# Design review: a minibinder against a trypanosomatid sulfurtransferase

Target, a sulfurtransferase from Trypanosomatidae, or possibly one domain of it: MQHLTYAAMKALVTKKLSGDLHMCILDVRSTDEVAGGAIPASVNVPLDQLETALQLTADEFRKKYSAPKPEVSDHVVTYCLRGMRAERAAAALHSSGYRNVDVYPGSWAEWSEQEKCAA

Starting design, a 73-residue minibinder: NRPYAPIFRRFTRAEKEVIDAILDREIRRLARLVKRAKRAGDRRLERRLQRRLELVDDLLEDLLAVLMEDDAQ

Computed backbone of the complex, before any changes:
């Protein structure tokens, strides 16, 4: 499990948006928080729903979250507001058999600040 | 550094879980208020509410770190 920098996260997002990379960016903030903005190409699964969400079939997950359910072999990156909810999410994913889980600890707070400066 | 972690270490596991639920609820409430202020164009209120949300998240960050220490024991 690695802790990604903003630069590494930006590179992953860019490749995912261009269609060149298959991976899951998991925003574990509440739905109310995500209404104020989210990292592009992310899927929101609030931390308190995560265990249940991982038990859904692929079709149920896609219907509920509007995104493909990550397979246990897929690369998953978790983020939240400032990192600790994302760490808990990564632990829950690992306990559910996901083998390639990373955390973006800078999360939405860093991303939104960095993107503002890049504009 | 985690300025609130020493305080949270004094609480029982059950007390920390209650505080976790309270802080989670407050983050959700503040996020709704920030969204409302933003739609209303009230930038002063939006900034004030955002700072309050970040303060609550600072507390939650330290609490979750302590809970993860407890789980590792």
């Amino acid at each position: 499990m690695q802790h990604l920098t903003y630069a590494a996260m930006k590179a992953l997002v860019t490749k995912k948006l261009s269609g060149d990379l298959h991976m899951c960016i998991l925003d574990v903030r509440s739905t109310d928080e995500v209404a104020g903005g989210a990292i592009p190409a992310s899927v929101n699964v609030p931390l308190d729903q995560l265990e249940t969400a991982l038990q859904l079939t692929a079709d149920e997950f896609r219907k509920k979250y509007s995104a493909p359910k990550p397979e246990v072999s897929d690369h998953v990156v978790t983020y939240c507001l400032r990192g600790m909810r994302a760490e808990r999410a990564a632990a829950a994913l690992h306990s559910s058999g996901y083998r390639n889980v990373d955390v973006y600890p800078g999360s939405w707070a860093e991303w939104s600040e960095q993107e503002k400066c890049a504009a | 550094n985690r300025p609130y972690a020493p305080i949270f270490r004094r609480f029982t596991r059950a007390e920390k879980e209650v505080i976790d639920a309270i802080l989670d609820r407050e983050i959700r409430r503040l996020a709704r208020l920030v969204k409302r202020a933003k739609r209303a164009g009230d930038r002063r209120l939006e900034r004030r509410l955002q700072r309050r949300l970040e303060l609550v998240d600072d507390l939650l960050e330290d609490l979750l770190a302590v809970l993860m220490e407890d789980d590792a024991q």

The site has two neighboring parts. One runs from target Ser30 to Gly36 and includes the acidic Asp32 and Glu33. The other is a largely basic loop and helix, where target Arg82, Arg85 and Arg88 lie alongside the nonpolar Leu81 and Met84. Binder helix 2 mainly faces the first part, and helix 3 the second.

All structures and binding effects described here are predicted by computation, and none has been measured in a laboratory. Each mutant is compared with the parent sequence, meaning the best design up to that point.

## Binder helix 2 near target Gly36

K38R replaces a binder lysine that only grazes target Gly36. The mutation is expected to help greatly, and it joins the parent sequence. The arginine brushes target Ala35 as well as Gly36, but such light contacts do not explain the size of the gain.

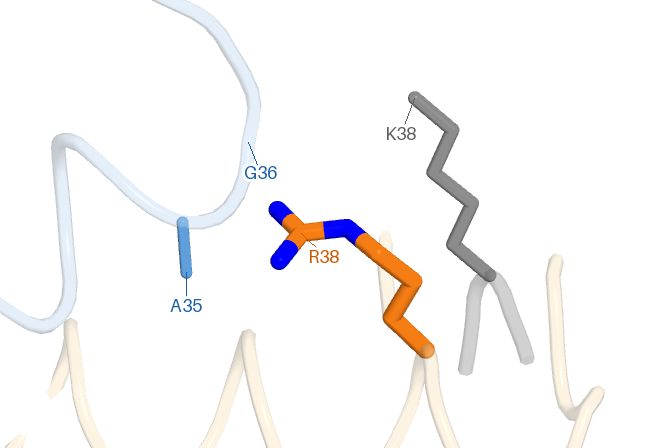
K38R is shown beside target Ala35 and Gly36, with the old side chain in gray, the new one in orange and target residues in blue. Throughout, dashed lines are the polar contacts of just the one model drawn; a bond that most other predictions lack is treated as absent in the text.

## Binder residues around the target's arginines

L64W changes a helix 3 leucine that rests against target Met84, Arg85 and Arg88. This is expected to hurt badly, and the mutant has no reliably modelled binding position. Leucine probably fits between the methionine and the nonpolar stems of the arginines, where a bulky indole ring may lack room.

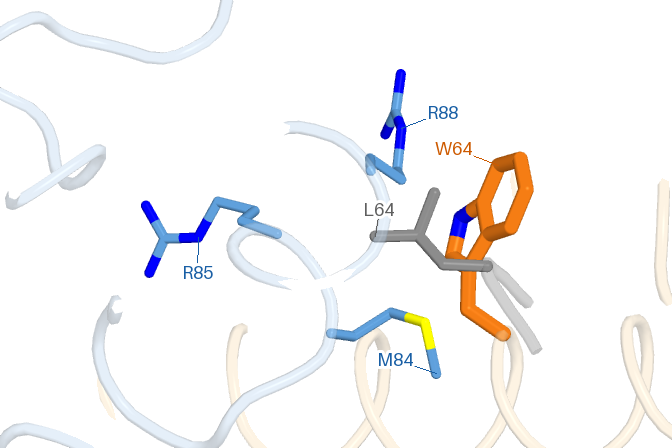
L64W is shown with target Met84, Arg85 and Arg88.

I27Y+L60I alters both helices. Binder Ile27 lightly contacts target Glu33 and Arg85, while binder Leu60 lies against that same arginine. Together the mutations are expected to hurt severely, leaving the binder's placement uncertain. A large ring at 27 or a β-branched residue at 60 could disturb packing around Arg85, but their effects cannot be separated.

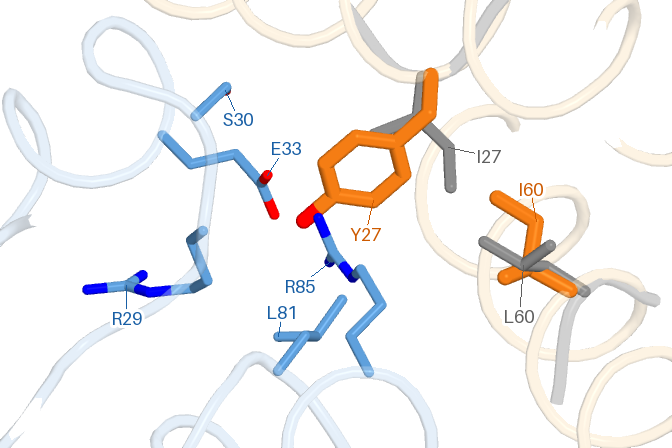
I27Y+L60I is overlaid on the parent's pose, with target Arg29, Ser30, Glu33, Leu81 and Arg85.

L55R puts a charge on helix 3 in place of a leucine with no consistent target contact. It is expected to make little difference and is not kept. The arginine finds no lasting partner either, suggesting that this position lies outside the main interface.

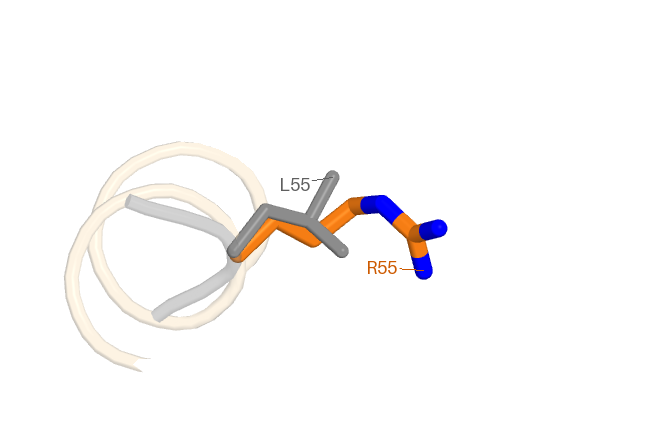
L55R is shown with no target residue close enough to draw.

E54Q neutralizes a helix 3 glutamate that meets target Arg82 through packing, a salt bridge and a backbone hydrogen bond. The change is expected to hurt a great deal, and no convincing complex emerges. Since glutamine is nearly the same size, the lost negative charge is the likely cause.

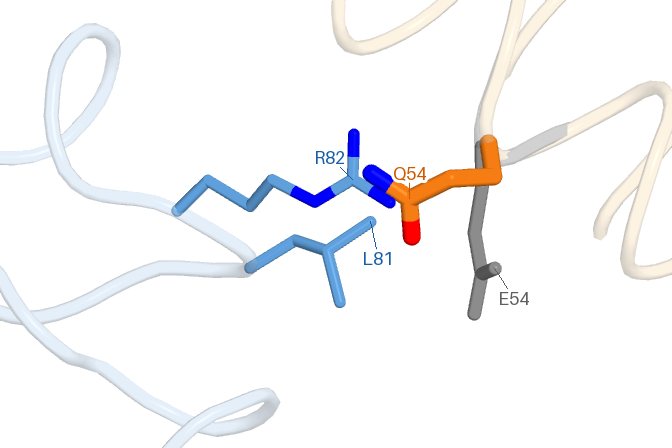
E54Q is superimposed on the parent's pose beside target Leu81 and Arg82.

In L53F, the residue replaced is a helix 3 leucine in glancing contact with target Glu33 and Leu81. Phenylalanine is expected to hurt sharply here. Its contacts cannot be assigned with confidence, though a rigid ring may be too large for the space where the two parts of the site meet.

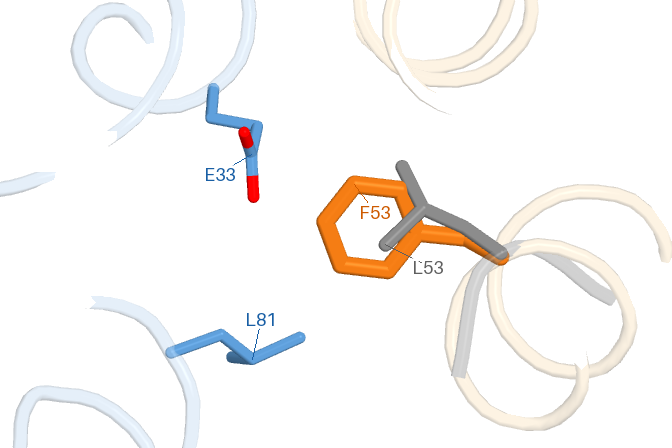
L53F is laid onto the parent's pose near target Glu33 and Leu81.

D58E lengthens a helix 3 aspartate that forms a salt bridge with target Arg82. This mutation is expected to hurt heavily, and the modelled binder has no dependable placement. The charge is unchanged, so the salt bridge probably depends on the reach and geometry of the shorter side chain.

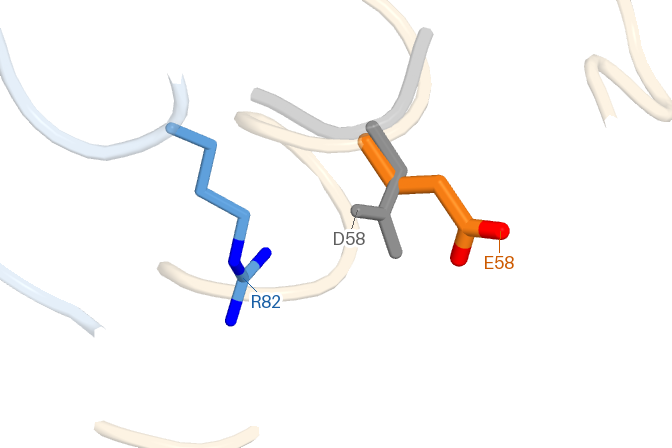
D58E is shown with target Arg82.

L64D places an acid where the binder's leucine nestles among target Met84, Arg85 and Arg88. It is expected to hurt greatly, with no trustworthy bound structure. Any attraction to the arginines apparently fails to repay the loss of nonpolar packing and the cost of burying a charge. Taken with L64W, this suggests that position 64 needs a hydrophobic side chain of moderate size.

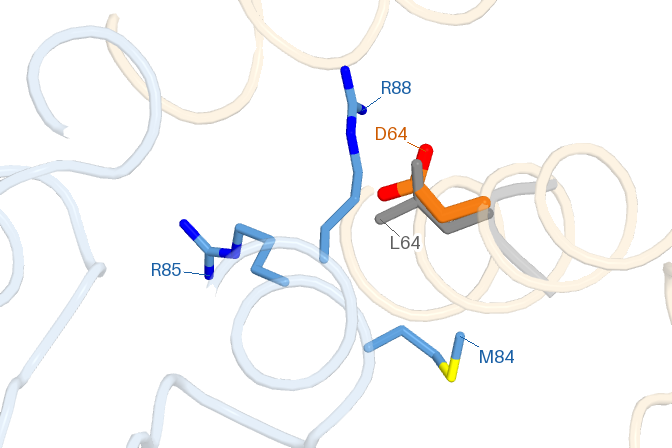
L64D is overlaid on the parent's pose among target Met84, Arg85 and Arg88.

## Binder helix 2 at target Asp32

R32D reverses the charge of a binder arginine that lies against target Asp32. The reversal is expected to hurt severely, and the arrangement of the complex becomes unclear. An acid now replaces a base beside an acidic part of the target, making repulsion a plausible explanation.

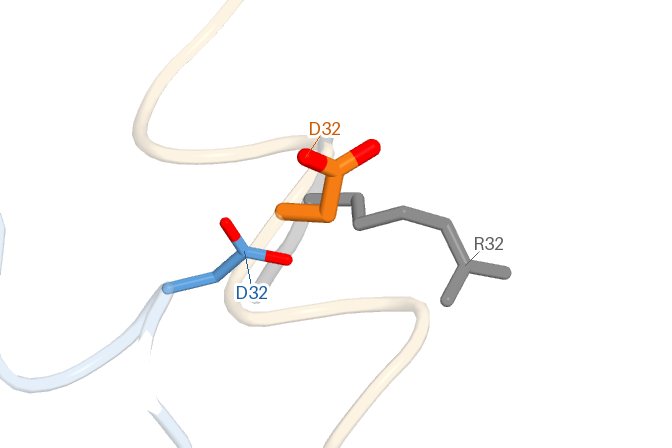
Binder mutation R32D is laid onto the parent's pose beside target Asp32.

## Binder helix 3 around target Met84

E61N changes a binder glutamate that sits against target Arg82 and Met84 and hydrogen bonds to the Met84 backbone. The mutation is expected to hurt, so the parent sequence stands. Asparagine still contacts both residues and hydrogen bonds to the backbone of each. Those bonds apparently do not make up for the shorter reach or the missing charge.

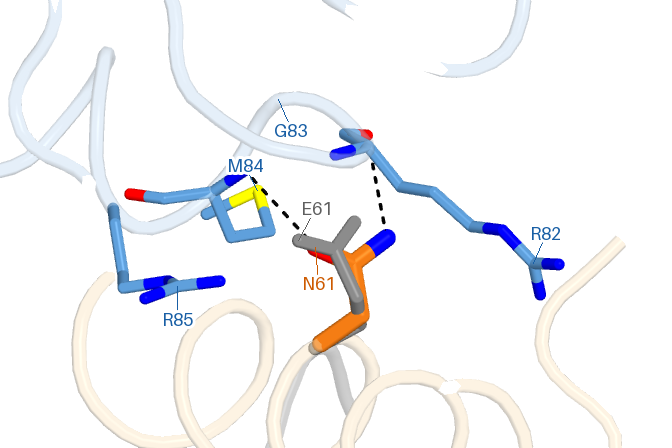
E61N is shown with target Arg82, Gly83, Met84 and Arg85.

I27M+E61D replaces binder Ile27, which skims target Glu33 and Arg85, and shortens binder Glu61, which reaches target Arg82 and Met84. The pair is expected to hurt badly. No reliable contacts emerge, and this mutant alone cannot show which mutation is responsible.

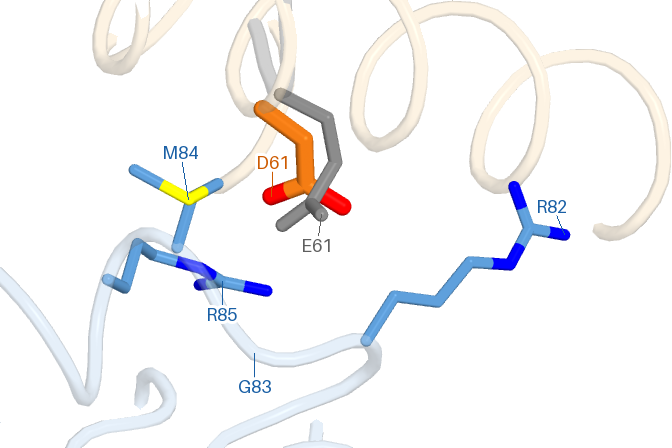
E61D from the double mutant is superimposed on the parent's pose, with target Arg82, Gly83, Met84 and Arg85.

Farther along helix 3, M68V replaces a methionine that leans on target Met84 and Glu87. Valine is expected to hurt a great deal, leaving the binding mode unresolved. It probably cannot span the distance that a long, flexible methionine covers, and its β-branching is less suited to a helix.

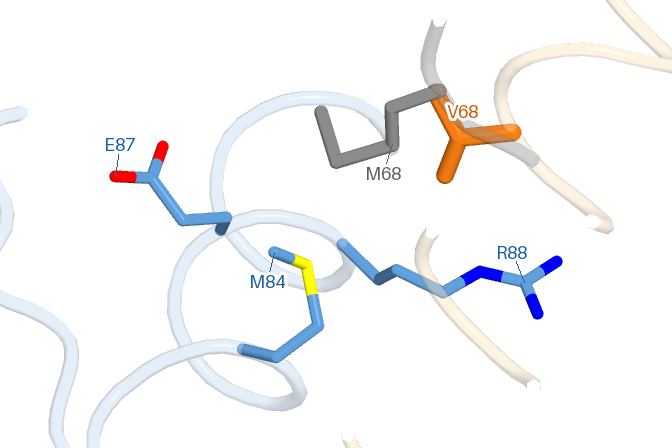
M68V is shown with target Met84, Glu87 and Arg88.

E61D, now alone, shortens the binder glutamate that contacts target Arg82 and bonds to the Met84 backbone. It is expected to hurt severely, with no well-defined complex. This mutation is enough to account for the I27M+E61D result, leaving the effect of I27M unknown. Both shorter residues at 61 fare worse than glutamate, so length likely matters. Asparagine may suffer less because its amide can donate as well as accept hydrogen bonds, while a misplaced carboxylate is costly to bury.

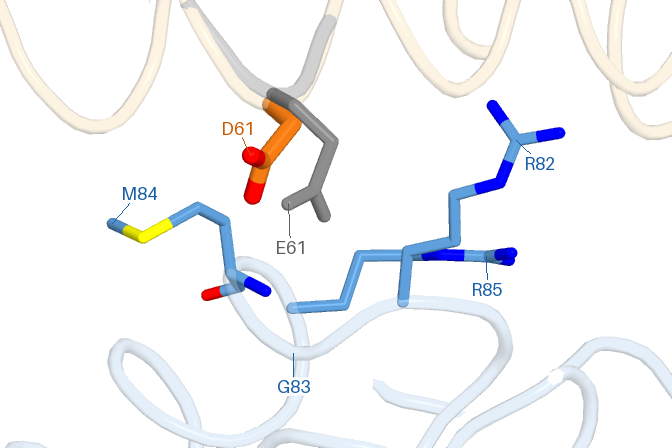
E61D alone is overlaid on the parent's pose beside target Arg82, Gly83, Met84 and Arg85.

## The target's Ser30 to Gly36 stretch and the neighboring loop

K35Q+L55R changes binder Lys35, which forms a salt bridge with target Asp32 and touches target Ala35, along with binder Leu55, which has no regular partner. The combination is expected to help, and both mutations enter the parent sequence.

Binder Gln35 keeps the Ala35 contact, while binder Arg32 takes over the salt bridge to target Asp32 and binder Ile27 settles against target Glu33. There are apparent costs as well. Binder Arg55 and Arg13 approach the like charges of target Arg82 and Arg88, respectively, and binder Glu54 loses its packing and salt bridge with Arg82. Since L55R alone changes little, K35Q is the likelier source of the gain, though the two may act together.

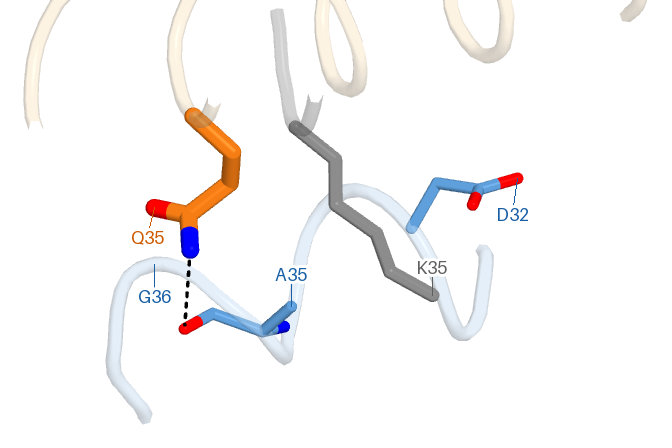
K35Q is shown with target Asp32, Ala35 and Gly36.

R28E+L53E introduces acids at binder Arg28, which rests on target Ser30, and binder Leu53, which just reaches target Leu81. These mutations are expected to hurt greatly, and the binder cannot be placed with confidence. Either glutamate might be repelled by target Asp32 or Glu33, and position 53 also loses nonpolar character, but neither mutation can be singled out.

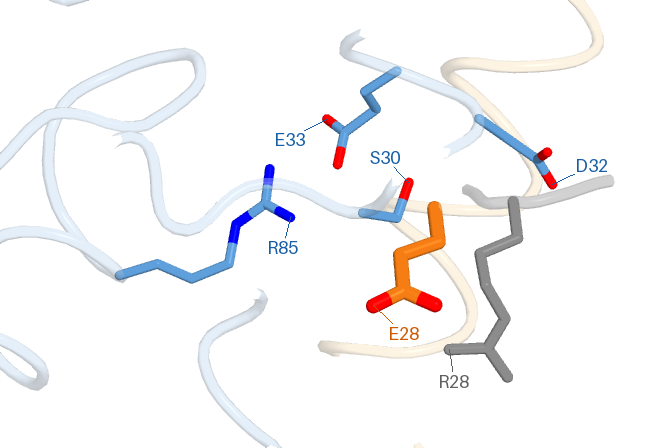
R28E is shown with target Ser30, Asp32, Glu33 and Arg85.

Q35N shortens the binder glutamine that lies against target Ala35. It is expected to help and is carried forward. Asparagine trades that contact for a hydrogen bond to the backbone of target Asp32, while on helix 3 binder Ala65 gains contact with target Met84. The shorter amide probably sits at a better distance from the backbone and has less flexibility to lose on binding.

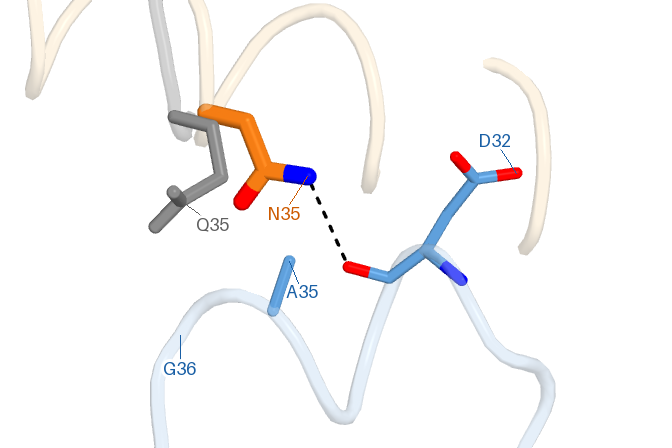
Q35N is shown with target Asp32, Ala35 and Gly36.

## The whole interface

The best design overall carries K35N+K38R+L55R and is predicted to bind far better than the start: NRPYAPIFRRFTRAEKEVIDAILDREIRRLARLVNRARRAGDRRLERRLQRRLERVDDLLEDLLAVLMEDDAQ

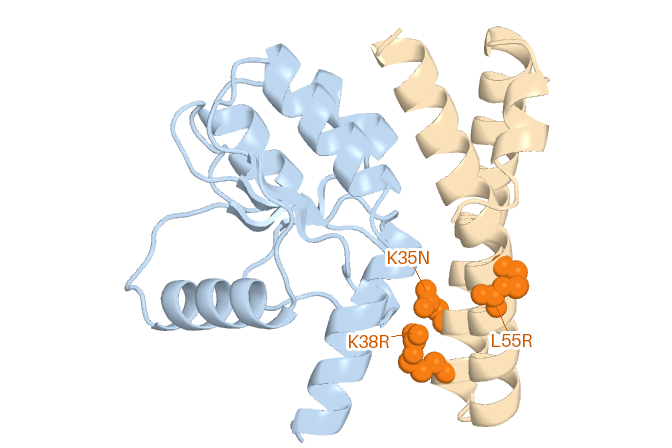
The final complex is shown with the target in pale blue, the binder in pale orange and side chains that differ from the start as orange spheres.

The predictions favor a helix 3 that offers well-placed acids to the loop around target Arg82. That means glutamate at binder position 54, aspartate at 58, and glutamate at 61 to reach the target's Met84 backbone. Binder Asp57 forms salt bridges with target Arg82 and Arg85, though no mutant tests it. Beside these acids, the favored surface is nonpolar, with a medium-sized leucine at 64 and a long methionine at 68 covering target Met84 and its neighbors.

On helix 2, the predictions favor arginine at 32 opposite the target's Asp32, a short neutral amide at 35, and arginine at 38. Binder Ile27, Arg28 and Leu60 are reasonable to retain, although they are changed only in double mutants. Position 55 on helix 3 accepts leucine or arginine.

The changes to avoid, on this computed evidence, are aromatic bulk at binder positions 53 and 64, acids at 32 and 64, loss of charge at 54, and a short branched residue at 68. Even exchanging aspartate and glutamate at 58 or 61 is expected to hurt greatly, so this target appears to need the matching length as well as the matching charge.